# Editing a minibinder against the FAD-binding domain of NADPH oxidoreductase A

The target is the FAD-binding FR-type domain of NADPH oxidoreductase A from *Dictyostelium discoideum*.

Target sequence: KKPYSSKLLVKRVLTKGDKVGIHLEFELGDSELKYVPGDALAILPDNAASEVSAIISLLKLSPSFKVSTPGWHYQEGEQPNPSQITLTHILTKCFDIHNCKPELLQLLKDNVKNQQEKEKLTNLLAQGTGKSNTQLVEFLENHHLIDILKMFSSARPPIDDLLAQLAKLLPRYYSIASSMSENKLAVSLCVAVVKYDLHGSERVGIASTHMADRMNVGDRVSIFINNNPDFRLP

Starting binder, 72 residues: GFDLSDLKEYLSSLSSSSSRSYYYASLNSDDDGKHFSLLIFYRERGSKKGKAILISRDGKKEELEVEDVIIR

The predicted pose of the binder on its target:
């Protein structure tokens, strides 16, 4: 589906206390998007700029460093995709920088210069080849890309190889809370903001905190309508 | 997984309670793309103030006070 660049019209907190529920309203304007009650809205989130910037700094590359545009990349309302995009752009919009795959660890093992780092990667990967991979799974669940790059800082893999080991940043889906019979020019959501503690570190949901913490009224986000969601509210 | 028939049955069991009127349930996908949170809005009988139940990715249920009446 081709995403629509939608403007945030309304954001307000619905709940009291520690857990935050927010109401959001996004413009549909002159888009061709249509929905019925029970459809879902897909949000294509941005990774946090501070995290992307920190990762690029760890890699010792320029934010403006050019990389090949992924074949599945879409530009919002733009002409044909350029053949290259910036490292900032691709890490902000295209890749999951939280959930890391074992193949990333193998790439780092092949590129580390520090013997302690190599031994640690060897041990982690050896655990993944046995009947139980509990320690490897726990490691990957507890560490984001930035954490892993800090731990294995002597690795300098080619950037294209690194990007090839990252998962695609997938849309997040939310039940639509509005009806076109009430307003054809907008669509509303009720969003639970995801924040949780993982061993003393705060972890956040990318899309819910993008909308809650990193958007102001007037800012834009890419959306599309899912007319046949796996779940449809009555 | 948690499918439409499971949710309809769950919501049906809640709405048969004489103490609550249920207005809206919002399925929010978890930000890892693999799980979801369920946010349910309701009103207690005899109250004009709305409330919500959040069921988190770990199955934990929390009742929340609502500032505003949400969209139906």
């Amino acid at each position: 589906k081709k995403p629509y660049s939608s403007k945030l019209l309304v954001k307000r907190v619905l709940t009291k206390g520690d857990k935050v529920g927010i109401h959001l309203e996004f413009e549909l304007g002159d888009s061709e998007l249509k929905y019925v009650p029970g459809d879902a809205l897909a949000i294509l989130p941005d990774n946090a700029a501070s995290e992307v910037s920190a990762i690029i700094s760890l890699l010792k590359l320029s934010p403006s460093f050019k990389v090949s545009t992924p074949g599945w990349h879409y530009q919002e309302g733009e002409q044909p995709n350029p053949s290259q995009i910036t490292l900032t752009h691709i890490l902000t919009k295209c890749f999951d920088i939280h959930n890391c795959k074992p193949e990333l660890l193998q790439l780092l093992k092949d590129n580390v210069k520090n013997q302690q780092e190599k031994e640690k990667l060897t041990n982690l990967l050896a655990q993944g080849t046995g009947k139980s991979n509990t320690q490897l799974v726990e490691f990957l669940e507890n560490h984001h890309l930035i954490d892993i790059l800090k731990m294995f800082s002597s690795a300098r893999p080619p950037i294209d190889d690194l990007l090839a080991q990252l998962a695609k940043l997938l849309p997040r889906y939310y039940s639509i809370a509005s009806s076109m019979s009430e307003n054809k020019l907008a669509v509303s959501l009720c969003v639970a903001v995801v924040k949780y503690d993982l061993h003393g570190s705060e972890r956040v949901g990318i899309a819910s905190t993008h909308m809650a913490d990193r958007m102001n009224v007037g800012d834009r986000v890419s959306i599309f309508i899912n007319n046949n969601p796996d779940f449809r509210l009555p | 997984g948690f499918d439409l028939s499971d949710l309809k049955e769950y919501l049906s069991s809640l709405s048969s309670s004489s103490s609550r009127s249920y207005y809206y349930a919002s399925l929010n996908s978890d930000d890892d793309g693999k799980h979801f949170s369920l946010l349910i809005f309701y009103r207690e009988r005899g109250s004009k103030k709305g409330k919500a139940i959040l069921i988190s990715r770990d199955g934990k249920k929390e009742e929340l006070e609502v500032e505003d009446v949400i969209i139906r």

The site runs across the target's strands, including Arg172 to Ser175 and Cys190 to Ala192. It extends to the Arg12 to Lys19 stretch and to a hydrophobic patch at Phe231 and Leu233. The binder's first strand pairs with target Tyr173 and Ser175, its fourth strand and tail follow Lys16 and Leu14, and its helix rests on Phe231.

Every structure and outcome here is computed from modelled interfaces, not measured. Each candidate is compared with the current lead, initially the starting binder.

## D68E

D68E leaves predicted binding about the same. Asp68, in the binder's tail, only grazes target Arg12 and Leu14. The longer glutamate forms a salt bridge with Arg12, but an exposed ion pair may add little, since water already solvates both charges. The edit is not kept.

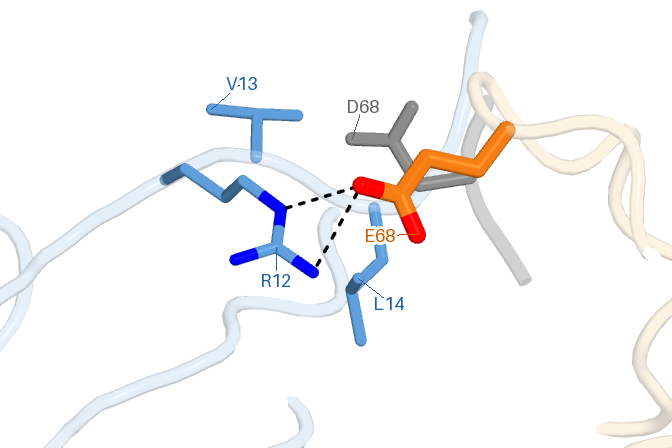
D68E near target Arg12 and Leu14, with the old side chain in gray, the new one in orange and target residues in blue. In every panel, a dashed line is a polar contact in that particular model; the discussion ignores those that don't recur across predictions.

## F41S

With F41S, the modelled interface deteriorates. Phe41, on the binder's second strand, lies against target Leu14 and Cys190, whereas serine cannot be placed reliably. A small polar group probably leaves this nonpolar surface uncovered, so Phe41 stays.

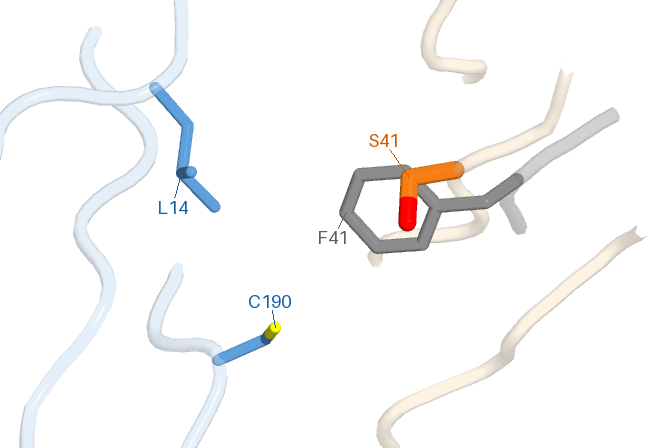
F41S beside target Leu14 and Cys190.

## E67D

E67D makes no appreciable difference in silico. Both residues at this tail position form a backbone hydrogen bond with target Leu14. Aspartate trades glutamate's packing against Leu14, Thr15 and Lys16 for a salt bridge with Lys16. The exchange appears even, and Glu67 remains.

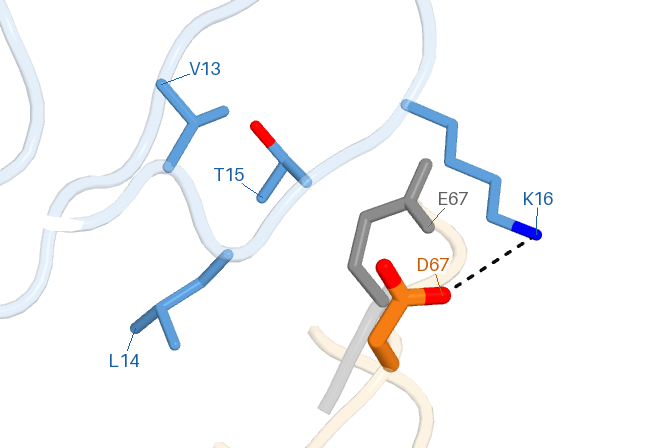
E67D alongside target Leu14, Thr15 and Lys16.

## N28I

The N28I candidate is a poorer predicted binder. Asn28, on the binder's first strand, touches target Tyr174 and hydrogen-bonds to the backbone of Cys190 and Ala192. Isoleucine contacts Tyr174, Val191 and Ala192, but its side chain cannot form hydrogen bonds. The extra packing apparently fails to repay that loss, and the edit is dropped.

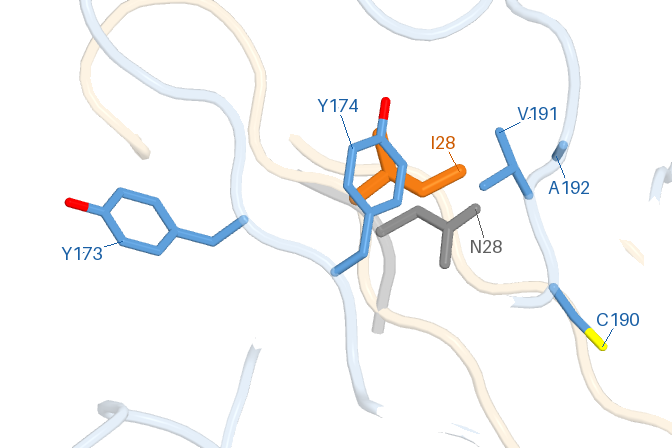
N28I among target Tyr174, Cys190, Val191 and Ala192.

## A25R

A25R performs on a par with the current lead. Alanine and arginine at this first-strand position both touch target Leu233, and the new charge finds no target partner. Nearby, binder Phe36 gains contact with target Phe231 while binder Leu7 loses it. Ala25 stays.

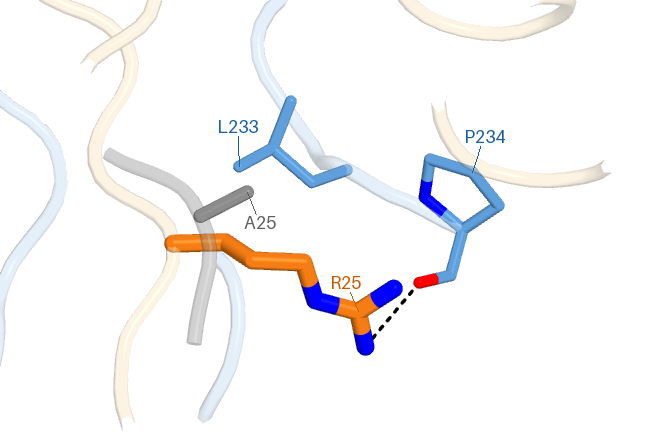
A25R next to target Leu233 and Pro234.

## E65K

After E65K, the modelled interface is essentially unchanged. Either residue on the binder's fourth strand lies against target Lys16 and pairs with its backbone. Tolerating a charge reversal beside a lysine suggests that the main chain matters more than the charge here. Glu65 is retained.

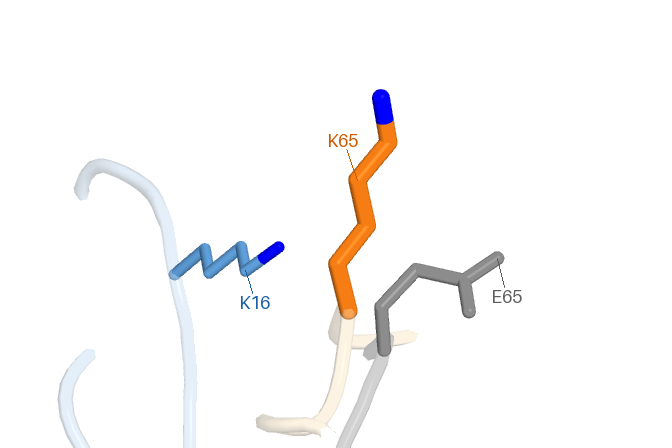
E65K beside target Lys16.

## D32I

Predicted binding holds level with D32I. This binder loop position only brushes target Asn99 and Arg172, whichever side chain it carries. The binder helix rearranges its contacts around target Phe231 and Leu233 without net benefit, and the edit is set aside.

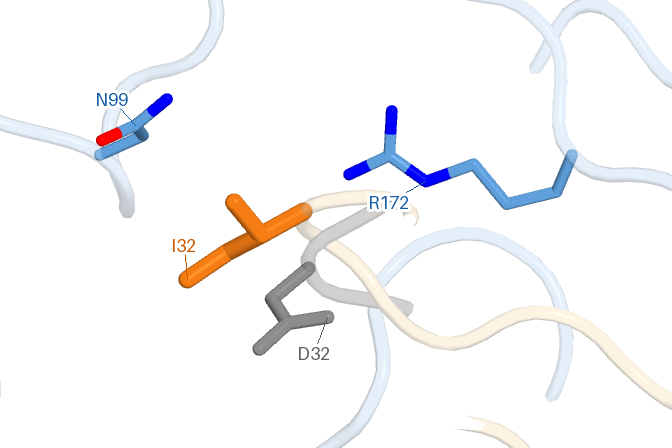
D32I near target Asn99 and Arg172.

## L39K

L39K underperforms by a wide margin in silico. Leu39, on the binder's second strand, makes only marginal contact with target Ala192, and the lysine has no dependable modelled position. So slight a contact does not explain the drop. Burying a charge, or disturbing the binder's own packing, may be responsible. Leu39 stays.

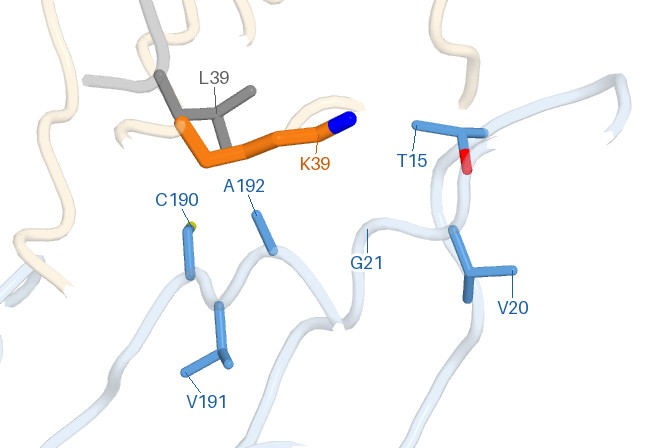
L39K near target Val20, Cys190 and Ala192.

## G33L

G33L is neither a better nor a poorer predicted binder. Gly33, in a binder loop, scarcely reaches target Arg172, while leucine lies against both Leu170 and Arg172. Meanwhile, binder Leu4 and Leu7 lose contact with target Phe231, which may offset the gain. The current lead keeps glycine.

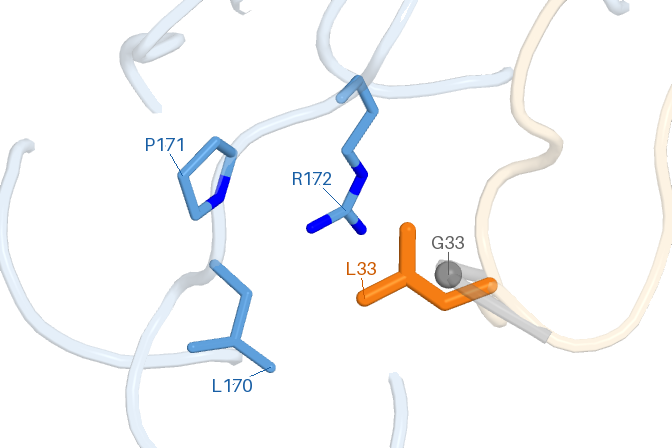
G33L by target Leu170, Pro171 and Arg172.

## A25H

With A25H, the computed result is again about even. Histidine touches target Leu233 just as alanine and arginine do, which suggests that this position has room but little to gain from a larger side chain. The edit is not adopted.

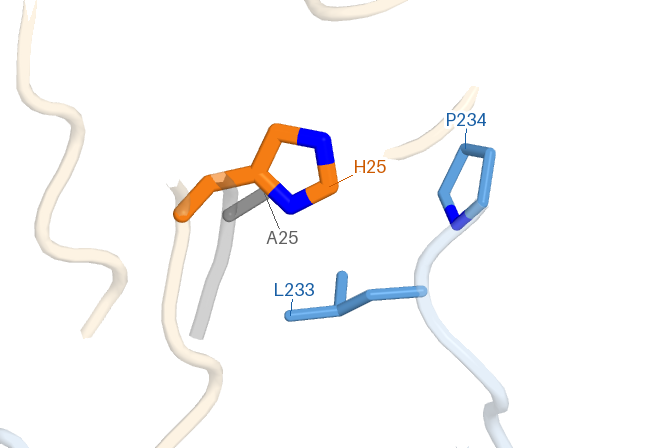
A25H next to target Leu233 and Pro234.

## N28Q

N28Q improves the modelled interface. Glutamine keeps the contact with target Tyr174 and the hydrogen bond to the Ala192 backbone. It gives up the bond to Cys190 and adds packing against Ala192. Set beside N28I, this suggests that extra nonpolar contact pays when an amide remains to satisfy the target backbone.

Elsewhere, binder Lys8 reaches target Pro234 and binder Leu27 reaches Leu233, though some other contacts lapse. This candidate becomes the current lead.

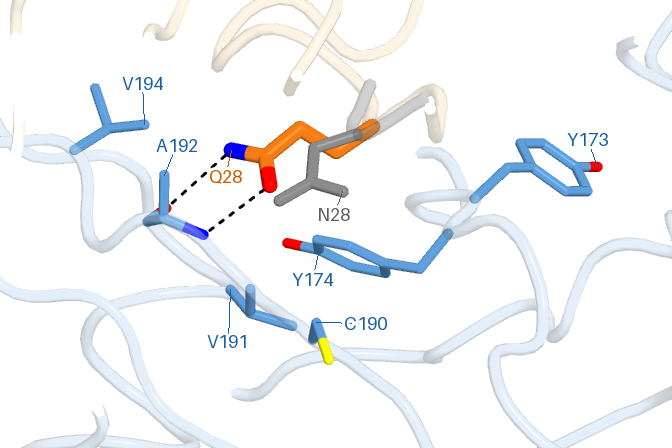
N28Q among target Tyr174, Cys190 and Ala192.

## S29Q

S29Q roughly matches the current lead in silico. Ser29, on the binder's first strand, touches target Arg172 and bonds to the Tyr173 backbone through both its main chain and its hydroxyl. Glutamine keeps the main-chain pairing and lies against Tyr173, but loses the side-chain bond. Binder Asp31 also loses its salt bridge with target Arg172. Serine stays.

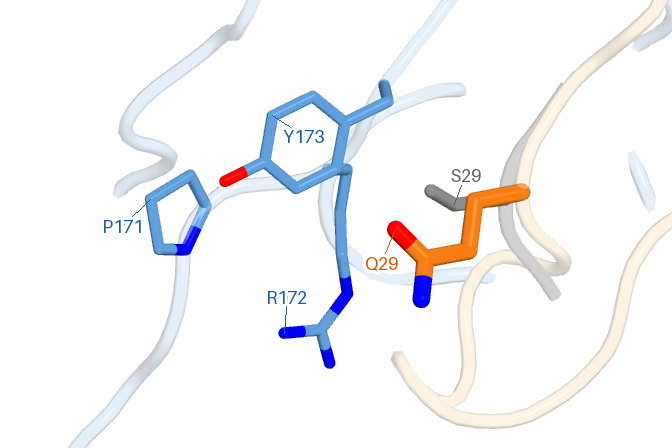
S29Q beside target Arg172 and Tyr173.

## D31H

The modelled interface deteriorates with D31H. In the current lead, this binder loop aspartate forms a salt bridge with target Arg172, touches Gly205 and hydrogen-bonds to the Ile206 backbone. Histidine makes only main-chain hydrogen bonds, to target Asn99 and Arg172. A compact carboxylate probably suits the arginine and backbone amide better, and new contacts from binder Asp30 do not compensate. Asp31 is retained.

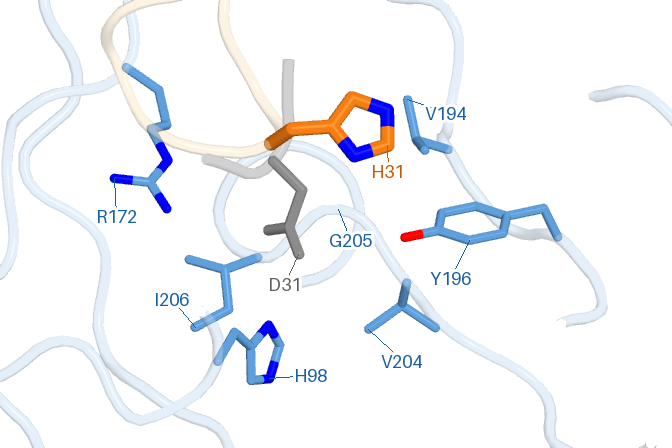
D31H near target Arg172, Gly205 and Ile206.

## I70N

I70N yields a better predicted binder. Ile70, in the binder's tail, has no consistent contact with the target, whereas Asn70 hydrogen-bonds to target Arg12 through its main chain. Binder Ile71 and Arg72 also gain main-chain bonds, to target His23 and Arg12 respectively.

The asparagine side chain makes none of these bonds, so it may help by letting the tail adopt a more suitable conformation. The current lead now carries N28Q/I70N.

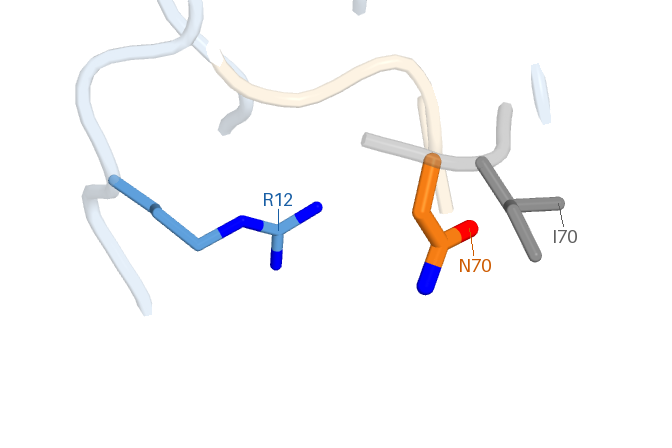
I70N beside target Arg12.

## S29Q with Asn70 present

On this background, S29Q underperforms in silico. Glutamine again keeps the main-chain pairing with target Tyr173 but lacks serine's hydroxyl bond. Binder Asp31 loses its contacts with target His98 and Gly205, along with the Arg172 salt bridge.

The local changes resemble those of the earlier S29Q candidate, so they do not fully explain the different outcome. An edit's effect can depend on the rest of the design. Ser29 stays.

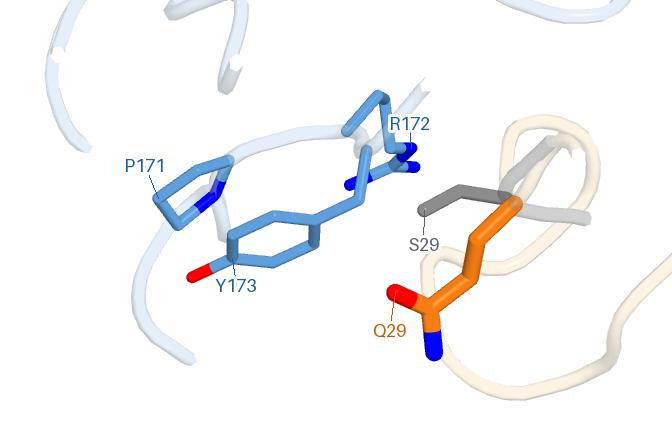
S29Q on the Asn70 background, beside target Arg172 and Tyr173.

## G33I

G33I is a much poorer predicted binder. Gly33 skims target Leu170, Pro171 and Arg172. Isoleucine settles against Leu170, but binder Ser29 loses its contact with Arg172, and Asp31 loses hydrogen bonds to target His98 and Arg172.

Isoleucine branches close to the backbone and may distort this loop more than leucine does. However, G33L was tested on a different lead, so that explanation is tentative. The edit is discarded.

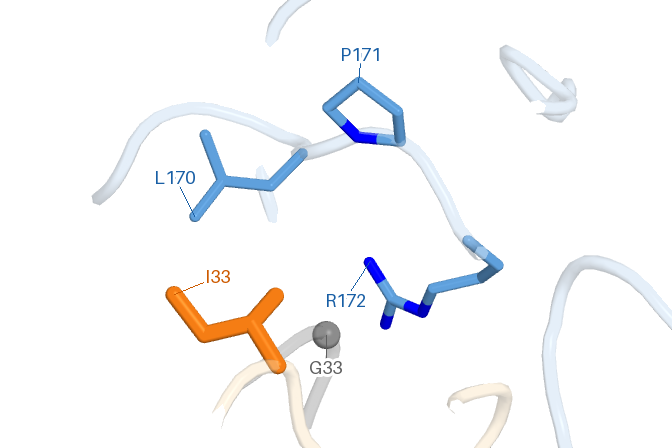
G33I by target Leu170, Pro171 and Arg172.

## The overall best design

The best design carries N28Q/I70N. It far outperforms the starting binder in silico, and its interface is predicted with confidence.

Final sequence: GFDLSDLKEYLSSLSSSSSRSYYYASLQSDDDGKHFSLLIFYRERGSKKGKAILISRDGKKEELEVEDVNIR

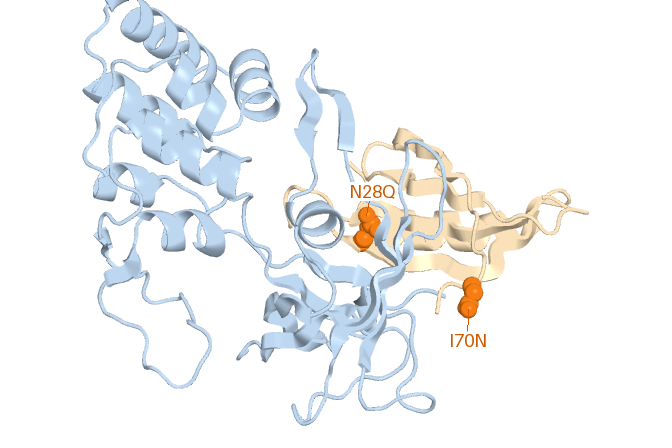
The final complex, with the target in pale blue, the binder in pale orange and the side chains changed by N28Q/I70N as orange spheres.

## What this target wants from a binder

The predictions favor main-chain pairing along two stretches. Binder Leu27 and Ser29 pair with target Ser175 and Tyr173, while binder Glu65, Glu67 and Asp68 pair with target Lys16 and Leu14. With Asn70, the tail also bonds to target Arg12 and His23.

Among polar side chains, they favor glutamine at binder position 28 to reach the target's Ala192 backbone, serine at 29, and aspartate at 31 beside target Arg172. Among hydrophobic ones, they favor keeping Phe41 against target Leu14 and Leu39 near Ala192. Binder Leu4, Leu11, Leu27, Phe36 and Leu38 cover the target's Phe231 and Leu233 patch, although none was edited.

The substitutions tried at binder positions 25, 32, 65, 67 and 68 change little, even when they add a salt bridge. The models argue against lysine at 39, serine at 41, isoleucine at 28 or 33, histidine at 31 and, in the best design, glutamine at 29.